# Recognition of PduA by a helical minibinder

The surface that the binder covered on the bacterial propanediol utilization protein PduA comprised a helix, a neighboring strand and nearby loops. It combined nonpolar side chains with charged groups and exposed backbone.

Target sequence: MKDGALGLIETKGLVAAIEAADAMLKAAGVELAGMEKVGSGLVTVMVSGDVGAVKAATEAGAAAAGRLGEIIAVHVIPRPHTDLSRILPS

Starting binder, 65 residues in three helices: SSELERVRARLAELDEEMDDGDPDAFDEAAEATEEYREAEPDASDAPLVIIPDLRRQRDELRAQQ

Here is the predicted structure of the unmutated complex.
């Protein structure tokens, strides 16, 4: 059964991305789905879990990462389309 | 701590090299991420996901060269 929300934080730089990922895992019951260095200084970290957990995690992750670097984007996708799982890093 | 600050500075330096497409920089970043994990006693398991993803990206770049 395809369940769970997806949370994404895009940062400027790997340091902020690591801090975001760490804070997300500490803040709520989410799983870290992956990290991708996307170029031009941008890094995306992704978590999955129930929508409440993902919202809590991304709020905490953005706050923590913002102390160390620039947050470019934060997205919560409460019910991602089935084909989105084909795009996520493996 | 001063160790964590050194590791963060190293990661920031490698960030620029990774943007240049240097696969060795991805490998060095994976090692520095492990040092982050060792330097931060309250670190989560985030490095266990991040390190393999950095090494995967290293391998992808090497395959293109």
């Amino acid at each position: 059964m395809k369940d769970g929300a997806l949370g994404l934080i895009e940062t400027k730089g790997l340091v902020a991305a690591i801090e975001a990922a760490d804070a997300m895992l500490k803040a709520a019951g989410v799983e870290l789905a992956g990290m991708e260095k996307v170029g031009s200084g941008l890094v995306t970290v992704m978590v999955s879990g129930d929508v409440g957990a993902v919202k809590a995690a991304t709020e905490a992750g953005a706050a923590a990462a913002g102390r160390l670097g620039e947050i470019i984007a934060v997205h919560v996708i409460p019910r991602p389309h089935t084909d989105l799982s084909r795009i996520l890093p493996s | 701590s001063s160790e964590l600050e050194r590791v963060r500075a190293r990661l920031a330096e490698l960030d620029e090299e990774m943007d240049d497409g240097d696969p060795d920089a991805f490998d060095e970043a994976a090692e520095a991420t492990e040092e982050y994990r060792e330097a931060e006693p309250d670190a989560s398991d985030a490095p266990l996901v991040i390190i393999p993803d950095l090494r995967r990206q290293r391998d992808e770049l090497r395959a293109q060269q």

All structures and effects described here were computed, and none was measured. Each mutant was made from, and compared with, the best binder so far, called the template.

1. Alanine 29 to leucine was combined with arginine 56 to phenylalanine. Ala29, in helix 2, had grazed target Leu14, and Arg56, in helix 3, had formed a salt bridge with target Glu36. Upon mutation, the complex was predicted to form less readily. Leu29 added little contact and Phe56 found no steady partner. The lost bridge was a plausible cause, although the mutations were not separated.

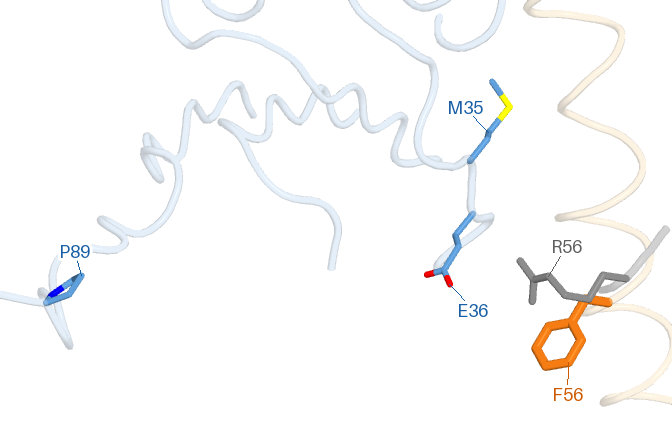
Arginine 56 to phenylalanine, with the old side chain gray, the new one orange, and target Met35, Glu36 and Pro89 blue. Here and below, any dashes link polar atoms that lie close in one sampled model; a bond that most other predictions lack is treated as absent in the text.

2. Alanine 12 to glutamate accompanied aspartate 53 to leucine. Ala12, in helix 1, had brushed target Val15, while Asp53, in helix 3, had hydrogen-bonded to the backbone of target Met35. Per the model, the pair probably impaired recognition. Glu12 stayed peripheral, and Leu53 lay against target Gly34 and Met35. This packing apparently did not repay the loss of the hydrogen bond and of binder Arg56's salt bridge.

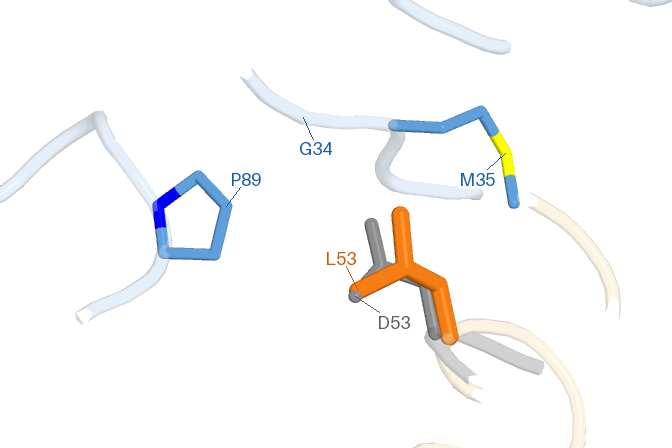
Aspartate 53 to leucine, beside target Gly34, Met35 and Pro89.

3. Leucine 11 to tryptophan was paired with serine 44 to arginine. Leu11, in helix 1, had rested on target Ile18, and the loop residue Ser44 had hydrogen-bonded to target Asp22 through both backbone and side chain. The mutant was predicted to bind less strongly. Trp11 also reached target Leu14 and Val15, but Arg44 kept only the backbone bond. Either the added bulk or the missing bond may have been responsible.

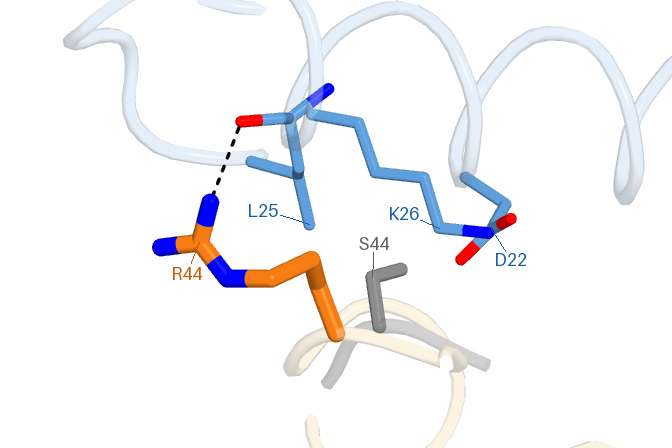
Serine 44 to arginine, beside target Asp22, Leu25 and Lys26.

4. Leucine 11 to phenylalanine came with aspartate 19 to proline, both in helix 1. Leu11 had touched target Ile18, and Asp19 had engaged target Lys37, Ser40 and Gly41. In the modelled template, the pair seemed unfavorable to binding. Phe11 made broader nonpolar contact, but Pro19 held nothing steadily. Proline removed a salt bridge to target Lys37 and may also have disturbed the helix.

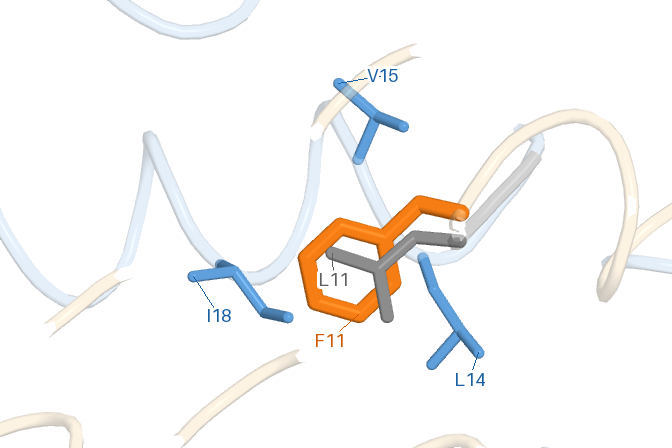
Leucine 11 to phenylalanine, beside target Leu14, Val15 and Ile18.

5. Aspartate 15 to tyrosine was joined by glutamine 57 to glutamate. Asp15, in helix 1, had bonded to the backbone of target Leu14 and paired with the charge of target Lys37, whose backbone bonded to Gln57 of helix 3. The changes greatly decreased predicted affinity. The binder could not be placed reliably, so no new contacts could be assigned. Disrupting both polar attachments was a possible cause.

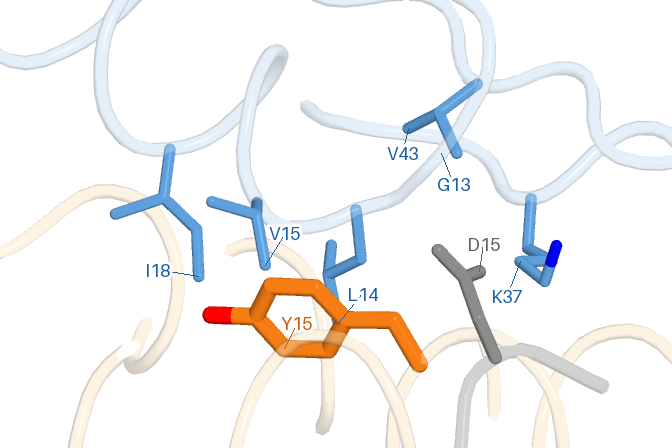
Aspartate 15 to tyrosine, overlaid on the template's pose near target Gly13, Leu14 and Lys37.

6. Alanine 12 to threonine altered a residue at the fringe of target Val15. Upon this mutation, the modelled complex formed about as readily, and the template was retained. Thr12 likewise only skimmed the valine, suggesting that the position contributed little.

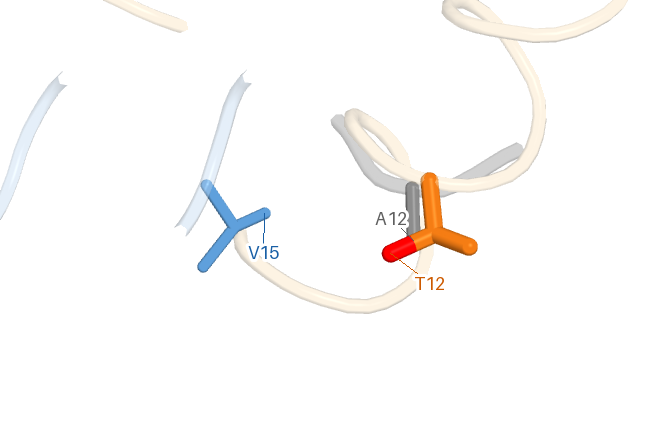
Alanine 12 to threonine, beside target Val15.

7. Glutamine 57 to methionine replaced a side chain that had lain against target Glu36 and Lys37 and bonded to the latter's backbone. Per the model, it probably enhanced recognition, and the mutant became the template. Met57 gave up the hydrogen bond but stayed against the lysine, while binder Tyr36 gained a bond to target Asp22. Flexible, nonpolar methionine may have suited the lysine's hydrocarbon stem.

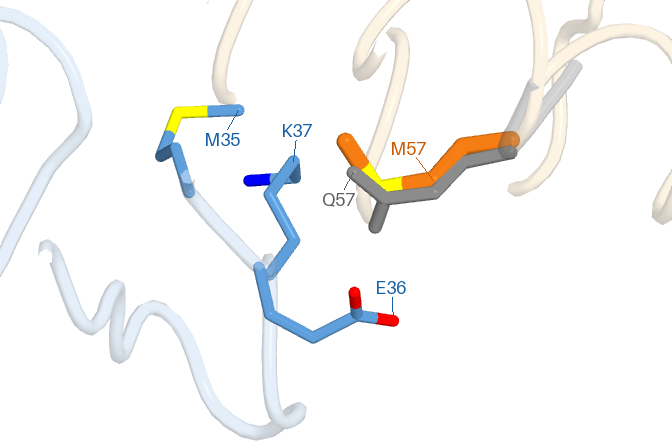
Glutamine 57 to methionine, beside target Met35, Glu36 and Lys37.

8. Aspartate 15 to tyrosine was combined with alanine 43 to proline. Asp15 had linked target Leu14 and Lys37, and Ala43, in a loop, had grazed target Asp22 and Lys26. The mutant was expected to bind far less strongly. Tyr15 bonded to the backbone of target Gly41 and Leu42 but lost the aspartate's polar contacts. Pro43 made no steady contact, and neighboring Ser44 lost its backbone bond to target Asp22. Either mutation could have done the damage.

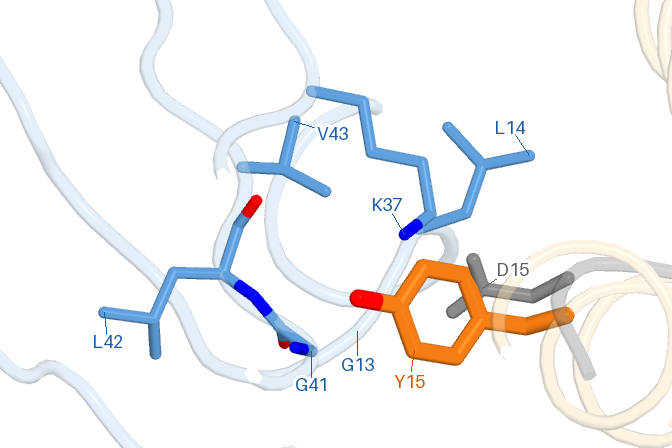
Aspartate 15 to tyrosine, beside target Leu14, Lys37, Gly41 and Leu42.

9. Leucine 11 to aspartate put a charge where the binder had met target Ile18. Placed in the template, it seemed strongly unfavorable to predicted binding. The binder adopted a different pose, with Asp11 bonded to the backbone of target Leu14 and Val15. The nonpolar patch probably could not compensate a carboxylate for its lost water.

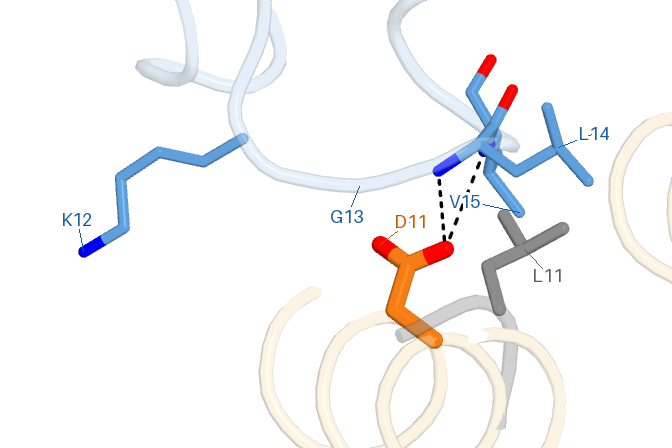
Leucine 11 to aspartate, with the template overlaid on the new pose near target Lys12, Gly13, Leu14 and Val15.

10. Arginine 56 to lysine kept the positive charge that had paired with target Glu36. The change decreased computed affinity. Lys56 made no lasting contact, suggesting that the bridge needed arginine's longer reach or broader charged group.

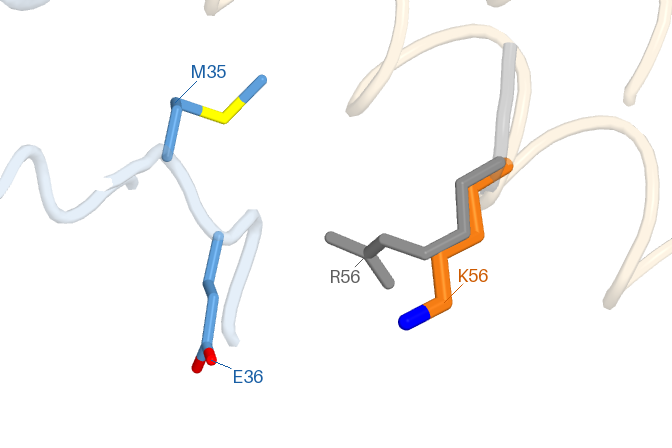
Arginine 56 to lysine, beside target Met35 and Glu36.

11. Arginine 8 to isoleucine changed a helix 1 residue that had lain across target Val15 and Leu68 and formed a salt bridge with target Glu19. Upon mutation, the complex was predicted to form far less readily. Ile8 touched only the valine. Arginine had evidently supplied both a long packing surface and a complementary charge.

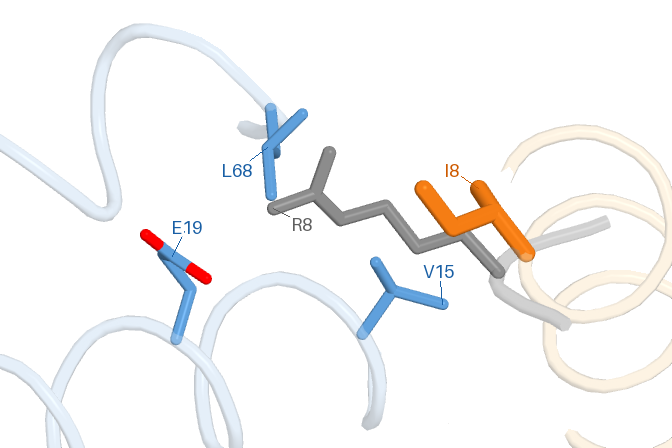
Arginine 8 to isoleucine, beside target Val15, Glu19 and Leu68.

12. Tyrosine 36 to lysine accompanied alanine 43 to aspartate. Tyr36, in helix 2, had covered target Ile18 and hydrogen-bonded to target Glu19 and Asp22, whereas Ala43 had been marginal. Per the model, the pair probably impaired recognition severely. No dependable pose emerged. Loss of the ring and a new negative charge near target Asp22 were both possible causes.

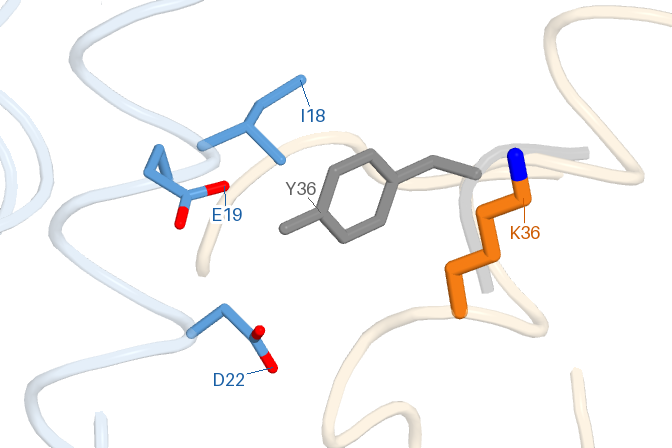
Tyrosine 36 to lysine, overlaid on the template's pose near target Ile18, Glu19 and Asp22.

13. Tyrosine 36 to asparagine was paired with methionine 57 to tyrosine. The old residues had rested on target Ile18 and Lys37, respectively. The mutant was predicted to bind far less strongly, and its placement was uncertain. Asparagine may have been too short, or the new tyrosine too bulky.

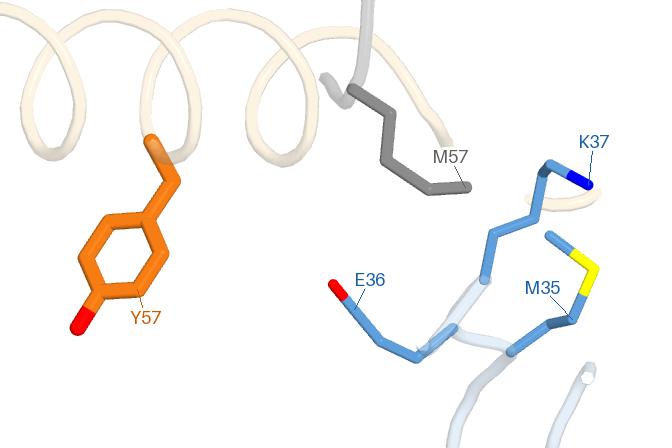
Methionine 57 to tyrosine, overlaid on the template's pose near target Met35, Glu36 and Lys37.

14. Leucine 4 to methionine, in helix 1, came with proline 47 to histidine, in helix 3. Neither old residue had touched the target consistently. In the modelled template, the pair seemed favorable to binding, and both were carried forward. Neither new residue made steady contact. Binder Glu40 approached the like charge of target Asp22, and binder Asp53 lost packing against target Met35, so the contacts did not explain the gain.

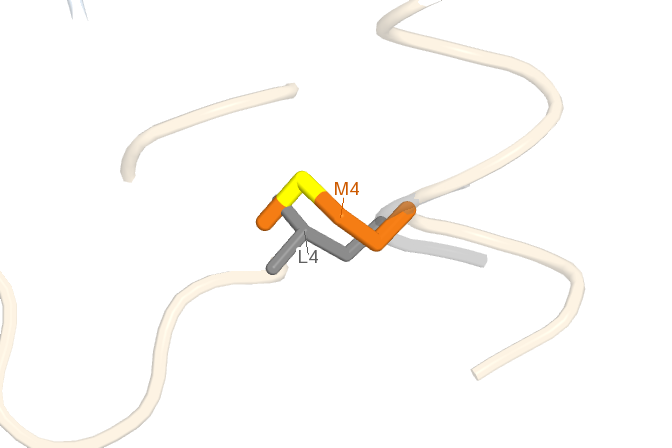
Leucine 4 to methionine, with no target residue close enough to draw.

15. Alanine 25 to glycine altered a helix 2 residue without a steady target partner. The change greatly decreased predicted affinity. Gly25 also lacked a partner, and contacts shifted elsewhere, with binder Met57 leaving target Glu36. Glycine's flexibility may have destabilized the helix.

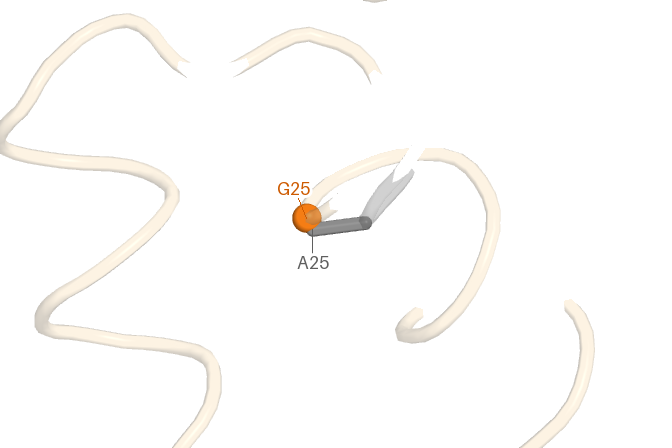
Alanine 25 to glycine, with no target residue within drawing range.

16. Aspartate 15 to glutamate lengthened the side chain linking the backbone of target Leu14 to target Lys37. Upon mutation, the modelled complex formed far less readily. Glu15 preserved both links, but binder Arg8 lost its bridge to target Glu19, and binder Leu11 moved from target Ile18 to Val15. The extra methylene probably displaced helix 1.

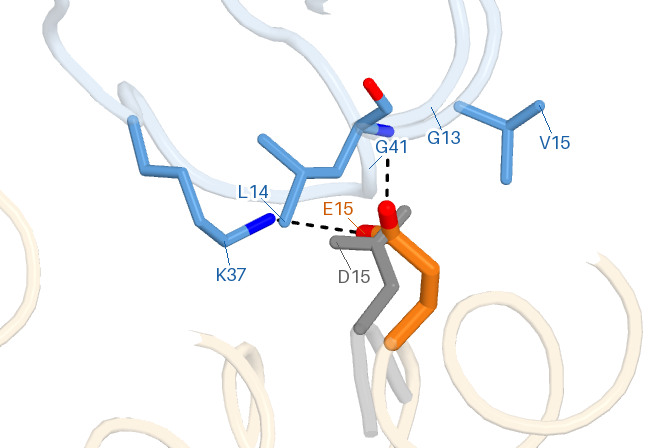
Aspartate 15 to glutamate, beside target Gly13, Leu14, Val15 and Lys37.

17. Tyrosine 36 to leucine was joined by serine 44 to threonine. Tyr36 had contacted target Ile18 and Glu19, and Ser44 had bonded to target Asp22. Per the model, the pair probably impaired recognition. Thr44 retained the serine's hydrogen bonds, while Leu36 kept the nonpolar contact but could not bond to target Glu19. That loss offered the simplest explanation, although neither mutation was tested alone.

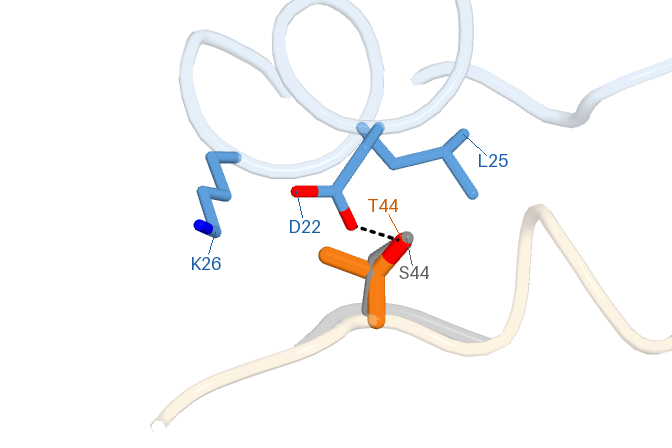
Serine 44 to threonine, beside target Asp22, Leu25 and Lys26.

18. Aspartate 15 to glutamate was combined with proline 52 to alanine. Asp15 had held target Leu14 and Lys37, while Pro52, in helix 3, had no regular partner. The mutant was expected to bind far less strongly. Ala52 made no steady contact, and binder Arg8 and Leu11 again lost target Glu19 and Ile18, respectively. The resemblance to mutant 16 implicated the glutamate.

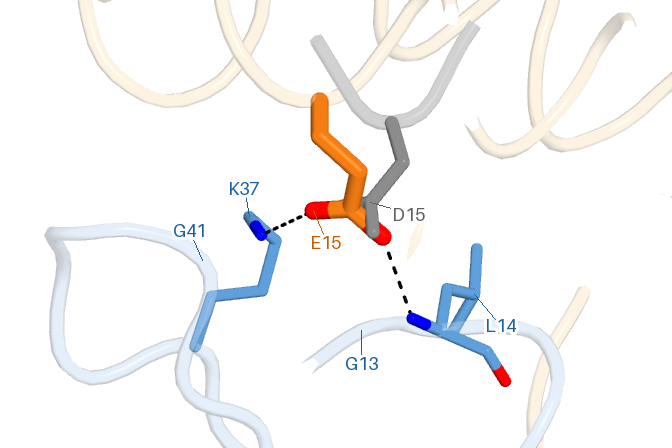
Aspartate 15 to glutamate, beside target Gly13, Leu14, Lys37 and Gly41.

The best design was mutant 14, which carried leucine 4 to methionine, proline 47 to histidine and glutamine 57 to methionine. It was predicted to be far better than the starting binder, and its interface was modelled with confidence.

Final sequence: SSEMERVRARLAELDEEMDDGDPDAFDEAAEATEEYREAEPDASDAHLVIIPDLRRMRDELRAQQ

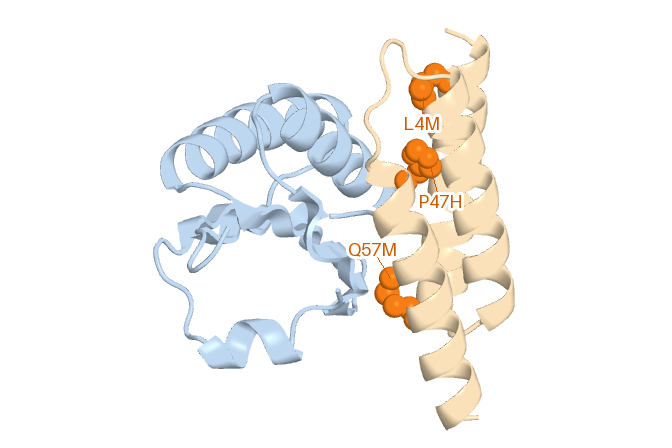
The final complex, with the target pale blue, the binder pale orange and side chains that differ from the start as orange spheres.

Against the PduA helix, the predictions favored side chains that combined packing with a polar bond: binder Arg8 across target Val15 and Leu68, and binder Tyr36 on target Ile18, both reaching target Glu19. They favored nonpolar leucine at binder position 11 and, at position 15, the short carboxylate of aspartate between the target's Leu14 backbone and Lys37. Binder Asp19, Ser44 and Asp53 supplied further polar bonds, although none was tested alone. Along the target strand, the preferred binder residues were Arg56 opposite target Glu36 and Met57 against target Lys37. Binder Met4 and His47 were favored as a pair, for unclear reasons.

The predictions argued against a negative charge at binder position 11, longer side chains at 15, glycine at 25 and loss of either interfacial arginine. Even replacements that conserved charge were disfavored at positions 15 and 56, where length and shape appeared to matter as well.